# Designing a minibinder for a phage tail assembly chaperone

The target is a phage tail assembly chaperone from Pseudomonas.

Target sequence: MSFKILSVDADAGTMVIDWGGAVLNHYIPRQILGDSTLDSVGVSVIIEAMRPVAHDPVDIPEVLAGLVQRPAADDAERSWRDNELLAVTWMRDRHRDQLELGVAPTFAAEQYTELLTYMQHLRDWPQSEAFPAIEQRPVPPAWITDHTQ

Starting binder: RRHSKLNISFEELKEIFEKYKYEFDLIARIVNELLEDEDDGDENVKIVKRFLEYLAEVDPDAFERRKNFFYFLLEYKNR

Backbone model:
């Protein structure tokens, strides 16, 4: 019976722990995260006391939802989605600016529609039944790679 | 925005545990927030100690699994 600490986010007060069958993002008290003099045995005993127990899913009230630990894959997949939106927002902004200035847009109207559709699929991705399966991510329009180099 | 401090009574903590006992991160975070509250520190320590006594009585296996977490936070509060 062992665990492995994969990462620590001291600002958020969280730690990603591999329990051998699940990788989970845990709330960890700041006292554990901020004390560099706490030895590895002491940390291990306290982290072991936080080991999850397998159970059926439970509905958590919204007021408590921010306190409930989430699978690390969900957090990583939300970060991917946020970064992907950021990476393509400049294309939408440029097209809108070109139209407002009365100059010929860089993208065809059909390409712009595909971009907006992709961006909307990205916004909706965390609510999708397929989330967080990487193989089921929204697929970008093929032409986007021609412009991102 | 800042979420309100969790003003949780012993009875409320007991109810949360009874409903969500396998969601330990929820319990752990509530207990830590109670103990970090400087304004009601002595009362909150009593609530946590009373909860730990309750846990030892009604679910000894959960008490044994989690006790080192609770003891650490209670000891740290006294530093």

All structures and binding outcomes here are computational predictions, and none has been measured.

## The binder loop and its neighboring helices

What happens when the binder takes Glu23Met and Arg79Tyr together? Glu23, in a loop, hydrogen-bonds to target His55, while the terminal Arg79 grazes target Asp35.

Predicted affinity decreases, so the starting binder remains the template, the best design so far on which each variant is built. The variant cannot be placed reliably on the target. Losing glutamate's hydrogen bond may matter, but either change could be responsible.

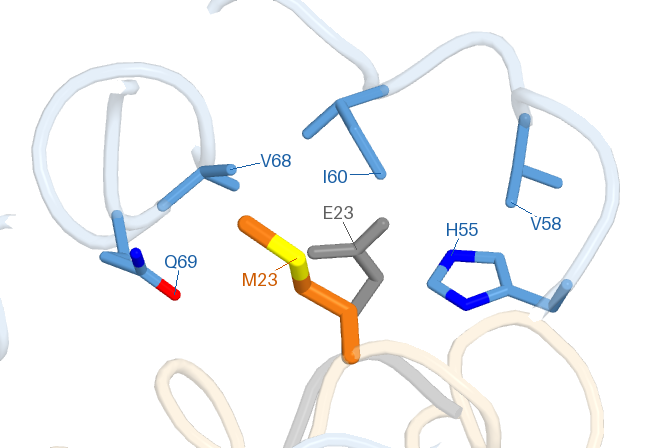
Glu23Met laid onto the template's pose near target His55 and Ile60, with the old side chain gray, the new one orange and target residues blue. The close-ups each come from a single predicted structure, whose polar contacts are dashed; the text counts only contacts that most of the models share.

How does Tyr22Arg fare? This binder loop tyrosine rests against target Val53 and His55.

Predicted affinity holds about steady, and the template keeps tyrosine. Arg22 lies against His55 and hydrogen-bonds to it through the backbone, which may make up for the lost Val53 contact.

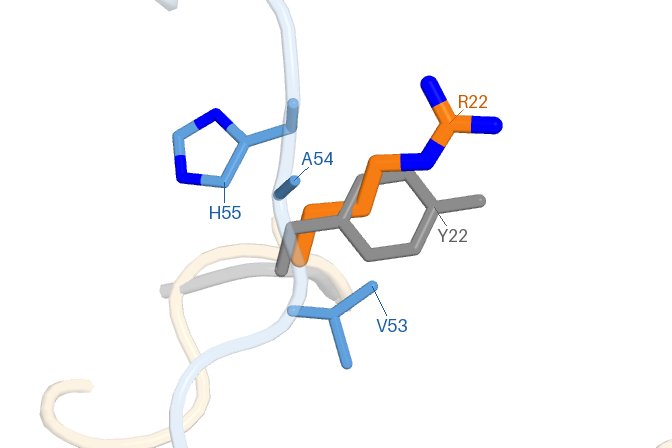
Tyr22Arg beside target Val53, Ala54 and His55.

What does Arg66Gln do in the binder's fourth helix? The arginine hydrogen-bonds to the target backbone at Ala49 and Arg51.

Binding is predicted to stay much the same, and the change is not kept. Gln66 simply leans on Ala49. Binder Phe24, Ala28 and Phe69 gain contacts with target Ala49, Tyr27 and Ile46, respectively, while binder Arg65 leaves target Val53. The added packing may offset the missing hydrogen bonds.

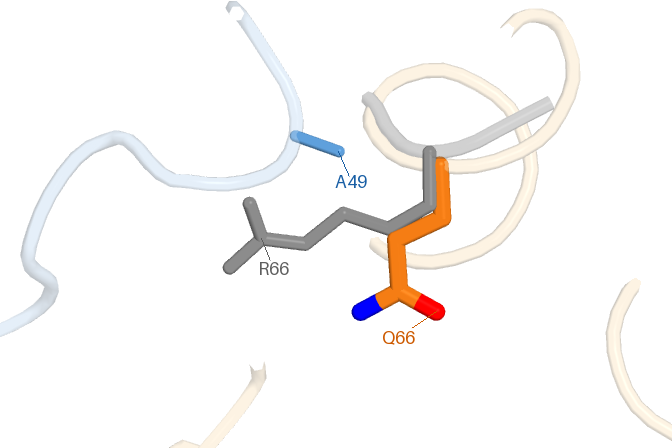
Arg66Gln beside target Ala49, with the template laid onto the variant's pose.

What follows from pairing Tyr20Arg with Arg29Val? Binder Tyr20, in the loop, covers target Val58, Ile60, Pro61 and Leu64. Binder Arg29, in the second helix, lies against target Tyr27 and Leu67 and hydrogen-bonds to the backbone of Gly66.

The pair is predicted to weaken binding and is dropped. No dependable pose emerges. A charged arginine probably suits the nonpolar patch less well than a ring, and valine lacks arginine's reach, but the two effects cannot be separated.

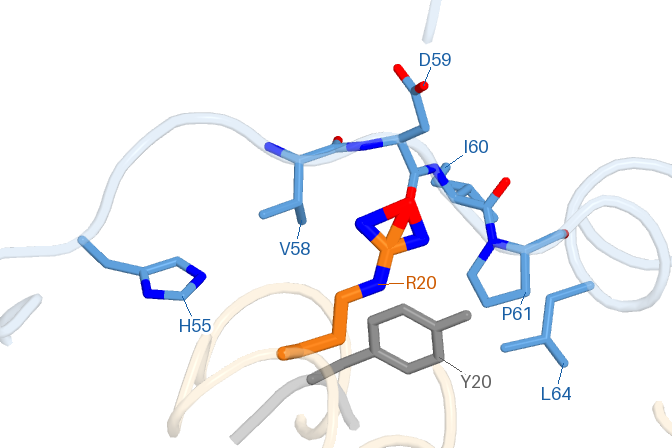
Tyr20Arg among target Val58, Ile60, Pro61 and Leu64.

## The helices facing target His26 to Gln31

What is the effect of Glu36Gln, which removes a negative charge from the binder's second helix? The glutamate only brushes target Gln31.

Predicted affinity increases, and this variant becomes the template. Gln36 has just as little contact with Gln31. Elsewhere, binder Glu23 reaches target Ile60 and binder Asp25 and Ala28 meet target Tyr27, while binder Asn32 loses target Pro29. The local contact does not explain the gain; removing the charge may let the helix settle differently.

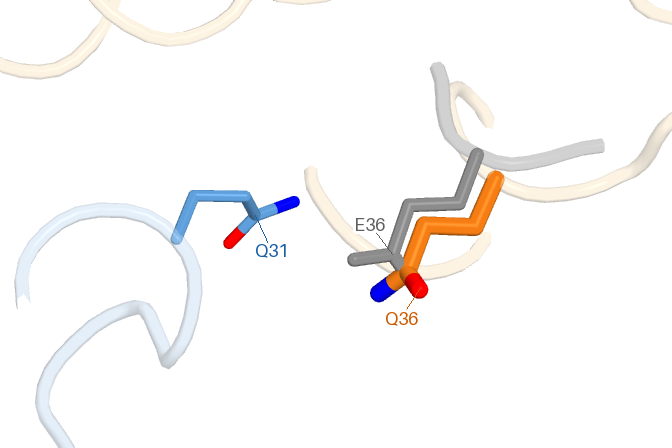
Glu36Gln next to target Gln31.

How does the new template respond to Asp25Asn with Arg66Tyr? Binder Asp25, in the second helix, hydrogen-bonds to target His26, touches Tyr27 and forms a salt bridge with Arg70. Binder Arg66 still bonds to the target backbone at Ala49 and Arg51.

Predicted affinity decreases sharply, and both changes are discarded. The binder's placement is uncertain. Asparagine keeps aspartate's shape but cannot form a salt bridge, and a rigid ring may fit position 66 less well than flexible glutamine does. Either could contribute.

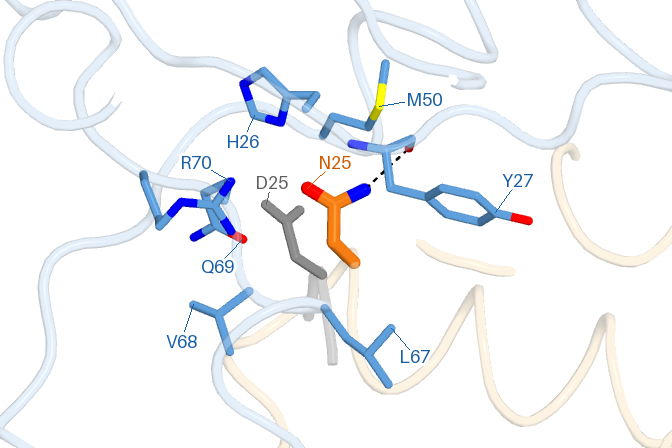
Asp25Asn near target His26, Tyr27, Gln69 and Arg70.

What comes of Leu73Asn in the binder's fourth helix? The leucine makes only glancing contact with target Pro29 and Gln31.

This change is predicted to weaken binding greatly, so leucine stays. There is no reliable pose to inspect, and such light contacts hardly explain the loss. Leucine may support the binder's own helix packing in a way that polar asparagine, a poorer helix former, cannot.

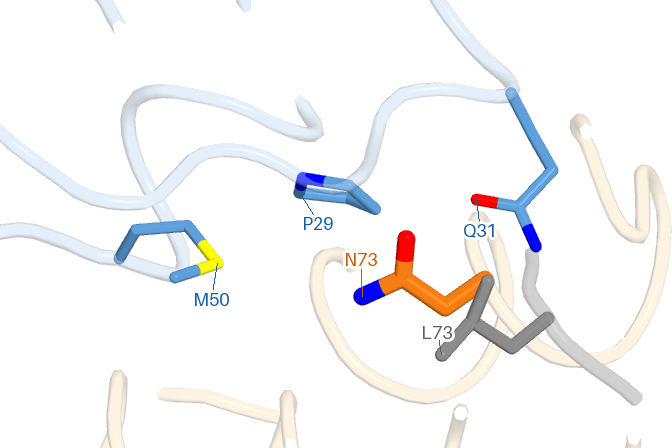
Leu73Asn laid onto the template's pose, with target Pro29, Gln31 and Met50.

## Polar contacts around target His55, His26 and Asp35

What if Glu23Ile and Asn32Leu make two polar binder positions hydrophobic? Glu23 hydrogen-bonds to target His55 and touches Ile60. Asn32, in the second helix, hydrogen-bonds to target Tyr27 and Gln31.

Predicted affinity decreases, and the template stands. The binder shifts, with its Ile23 against target His55 and its Leu32 against target Pro29 and Met50. Binder Tyr22 and Phe24 lose their contacts with target Val53 and Met50, although others form. The new packing apparently fails to repay the lost hydrogen bonds, with each change's share unknown.

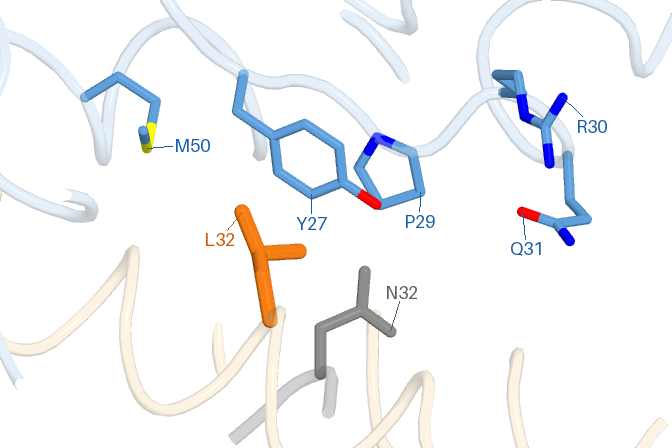
Asn32Leu among target Tyr27, Pro29, Gln31 and Met50.

How do Lys5Glu and Glu23Asp work together? Binder Lys5, in a loop, skims target Leu67, and binder Glu23 has its contacts with target His55 and Ile60.

The combination is predicted to weaken binding and is set aside. The pose moves, Glu5 finds no lasting partner, and Asp23 touches His55 without the hydrogen bond. Aspartate keeps the charge but may be too short, although the charge reversal at position 5 could also be costly.

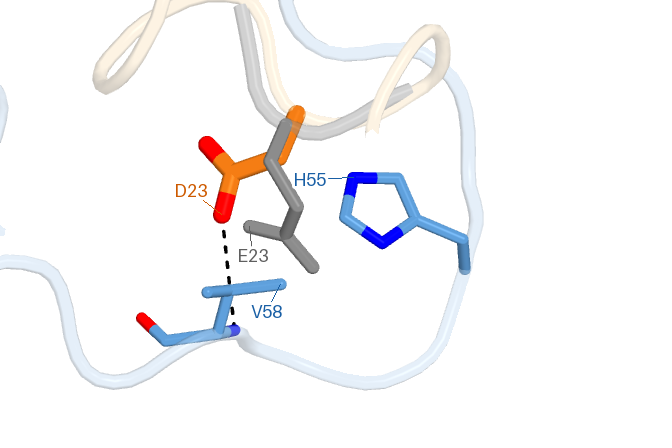
Glu23Asp near target His55 and Val58, with the template laid onto the variant's pose.

What does one extra methylene do in Asp25Glu? The binder's aspartate engages target His26, Tyr27 and Arg70.

A large decrease in predicted affinity follows, so aspartate is retained. Glu25 rests on His26 with neither the hydrogen bond nor the salt bridge, and binder Glu23 loses its bond to target His55. Since the charge is unchanged, this site probably depends on exactly where the carboxylate sits.

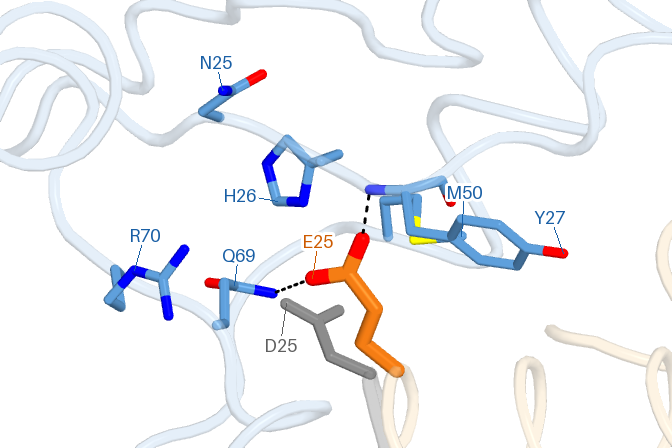
Asp25Glu beside target His26, Tyr27 and Arg70.

What results from Arg66Phe plus Arg79Phe? Binder Arg66 bonds to the target backbone at Ala49 and Arg51. In this template, binder Arg79 forms a salt bridge with target Asp35 and a hydrogen bond with Thr37.

Predicted affinity decreases steeply, and neither change is kept. Neither phenylalanine stays in contact with the target, and binder Ala28 and Phe69 come away from target Met50. These rings cannot reproduce arginine's polar bonds. Because glutamine is tolerated at 66, the likelier costs are the ring there, the loss of Arg79, or both.

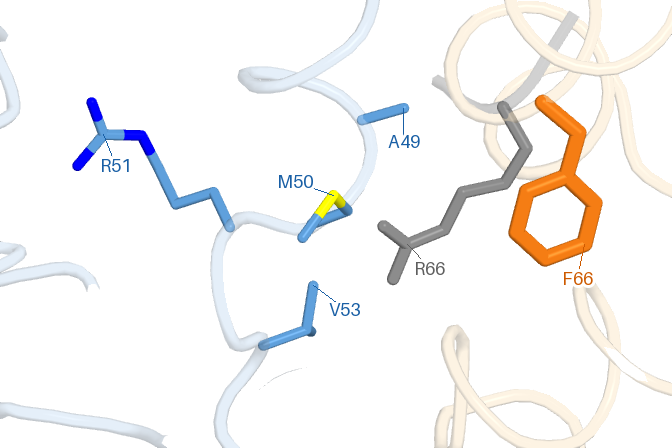
Arg66Phe near target Ala49, Met50, Arg51 and Val53.

Where does Asn32Leu lead when paired with Arg79Asn? Binder Asn32 bonds to target Tyr27 and Gln31, and binder Arg79 to target Asp35 and Thr37.

Binding is predicted to weaken markedly, leaving the template as it is. Leu32 touches target Pro29, Asn79 has no consistent contact, and binder Asp25 and Ala28 lose their packing against target Tyr27. Giving up two polar anchors is a plausible cause, though neither change is tested alone.

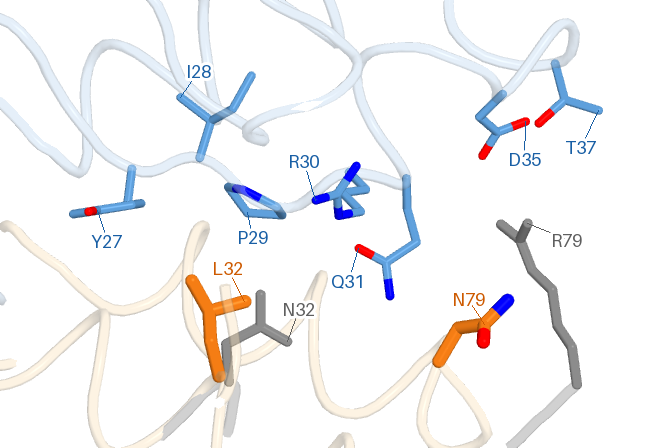
Asn32Leu and Arg79Asn with target Tyr27, Pro29, Gln31, Asp35 and Thr37.

How does Arg29Lys compare with the template? Binder Arg29 now lies along target Tyr27, Leu67 and Val68 and hydrogen-bonds to the Leu67 backbone.

Predicted affinity is essentially unchanged, and arginine stays. Lys29 still meets Tyr27 and Leu67 but lacks the hydrogen bond. A long, positively charged side chain may matter more here than that particular bond.

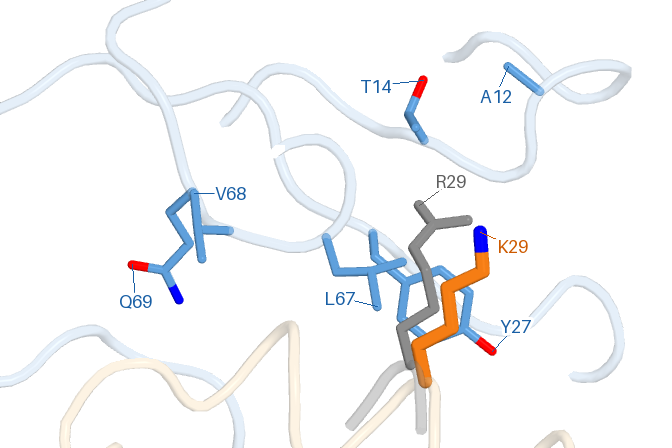
Arg29Lys among target Tyr27, Leu67 and Val68.

What happens when Glu23Arg reverses a charge in the binder loop? The glutamate hydrogen-bonds to target His55 and sits against Ile60.

The reversal is predicted to weaken binding severely and is not adopted. The variant has no trustworthy pose. Arginine's bulk or positive charge may be unwelcome here, and a preference for glutamate would also fit the paired variants carrying methionine, isoleucine or aspartate.

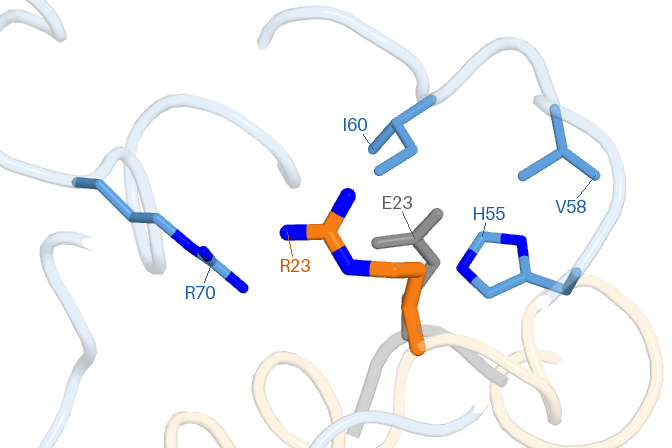
Glu23Arg laid onto the template's pose, with target His55, Val58, Ile60 and Arg70.

## The surfaces around target Ile46, Val53 and Leu67

What do Ala62Ile and Phe72Lys do in the binder's fourth helix? Ala62 has no regular contact with the target, whereas Phe72 nestles against target Gln31, Ile32, Leu38 and Ile46.

Predicted affinity increases, and both changes join Glu36Gln in the template. Ile62 just reaches target Val53, and Lys72 keeps only the Ile46 contact. Farther off, binder Tyr22 gains a backbone hydrogen bond to target Gln69, and binder Glu23 and Asp25 add packing against target Val68 and His26, respectively. The hydrogen bonds from binder Glu23 to target His55 and from binder Arg79 to target Thr37 disappear, so neither seems indispensable. The local contacts do not explain the gain, which may reflect adjustments across the interface and cannot be assigned to either change.

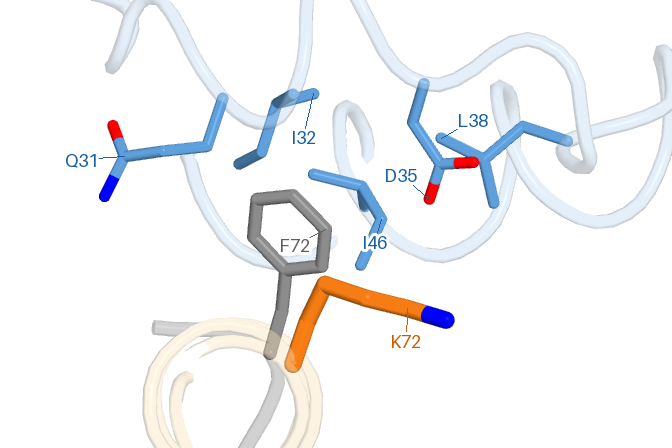
Phe72Lys among target Gln31, Ile32, Leu38 and Ile46.

How does this template take Asp25Ile with Tyr76Leu? Binder Asp25 now hydrogen-bonds to target His26 and the Tyr27 backbone, touches Val68, and bonds through its own backbone to Gln69. Binder Tyr76, in the fourth helix, contacts target Gln31, Ile32 and Asp35, hydrogen-bonding to the last.

Predicted affinity decreases, so the pair is dropped. In a shifted pose, Ile25 touches only Tyr27, while Leu76 keeps tyrosine's neighbors without its hydrogen bond. Backbone bonds from binder Tyr22 and Leu26 to target Gln69 and Leu67 also go. New contacts elsewhere apparently cannot replace this polar network, though the loss could stem from either change.

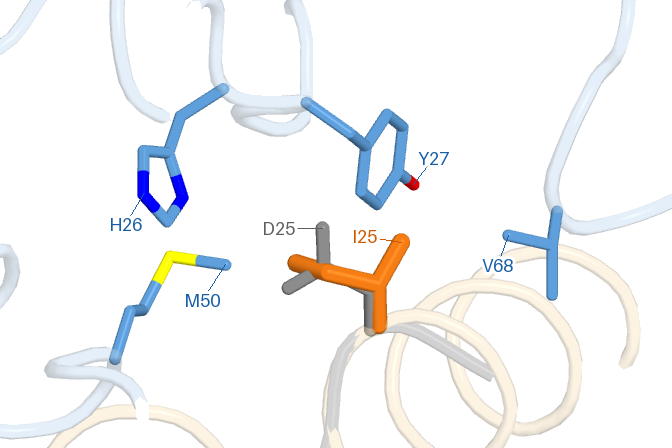
Asp25Ile near target His26, Tyr27 and Val68, with the template laid onto the variant's pose.

What about Leu26Phe in the binder's second helix? The leucine rests against target Leu67, and their backbones share a hydrogen bond.

Predicted binding stays about level, and the template keeps leucine. Phe26 preserves both interactions and also reaches target Leu64. The site seems to have room for a larger hydrophobic group without rewarding it.

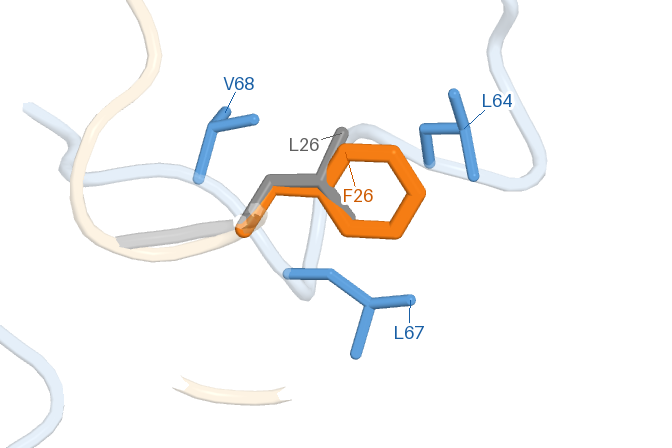
Leu26Phe beside target Leu64, Leu67 and Val68.

What is the outcome of Lys19Arg with Arg65Gln? Binder Lys19, in the first helix, lightly touches target Val58, and binder Arg65, in the fourth, leans on target Val53.

Predicted affinity hardly moves, and neither change is carried forward. Arg19 remains at the edge of Val58, while Gln65 trades the Val53 contact for a hydrogen bond to the backbone of target Arg51. This may be a roughly even exchange.

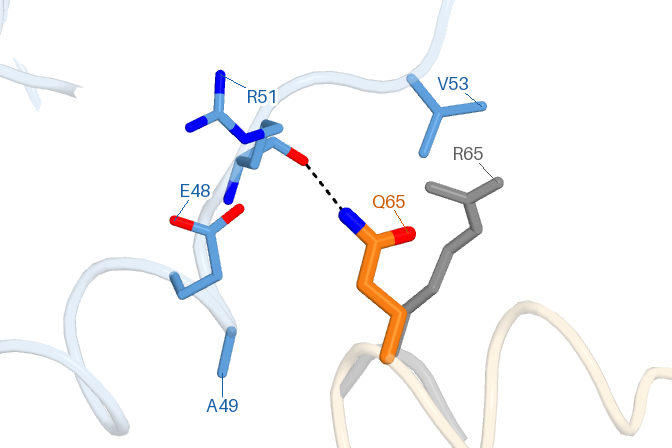
Arg65Gln near target Glu48, Ala49, Arg51 and Val53.

## The whole interface

The best design carries Glu36Gln, Ala62Ile and Phe72Lys. Its predicted affinity is far higher than the starting binder's, and its interface is modelled with confidence.

Final binder: RRHSKLNISFEELKEIFEKYKYEFDLIARIVNELLQDEDDGDENVKIVKRFLEYLAEVDPDIFERRKNFFYKLLEYKNR

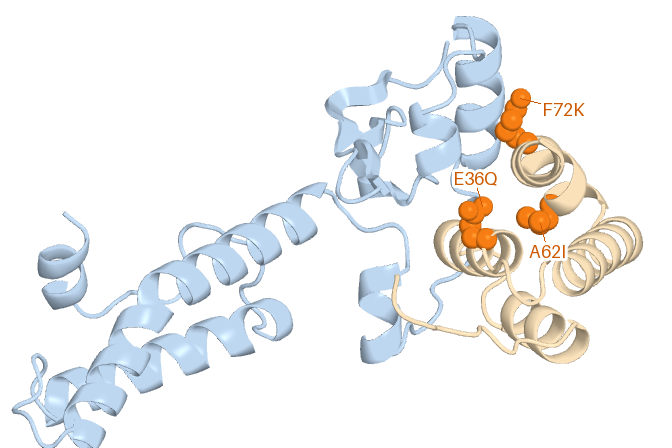
The final complex, with the target pale blue, the binder pale orange and the side chains that differ from the start as orange spheres.

The predictions favor a binder with precisely placed polar groups at its center. The clearest preferences are for aspartate at binder position 25, facing target His26 and Tyr27, and glutamate at 23. Binder Asn32, bonding to target Tyr27 and Gln31, and binder Tyr76 and Arg79, bonding to target Asp35, also look worth keeping, though that evidence comes from paired changes.

Nonpolar packing surrounds these bonds. Binder Tyr20 covers the target patch from Val58 to Leu64, and binder Phe24 and Phe69, both untested, meet target Met50. On the binder, position 73 favors leucine over asparagine, 26 accepts leucine or phenylalanine, and 29 accepts arginine or lysine. Position 22 tolerates arginine, and 66 tolerates glutamine. The predicted gains come with neutral glutamine at 36 and with isoleucine at 62 and lysine at 72 together.

The predictions argue most directly against lengthening binder Asp25, placing arginine at 23, or putting asparagine at 73. They also disfavor every variant that trades the binder's hydrogen-bonding side chains for hydrophobic or aromatic ones.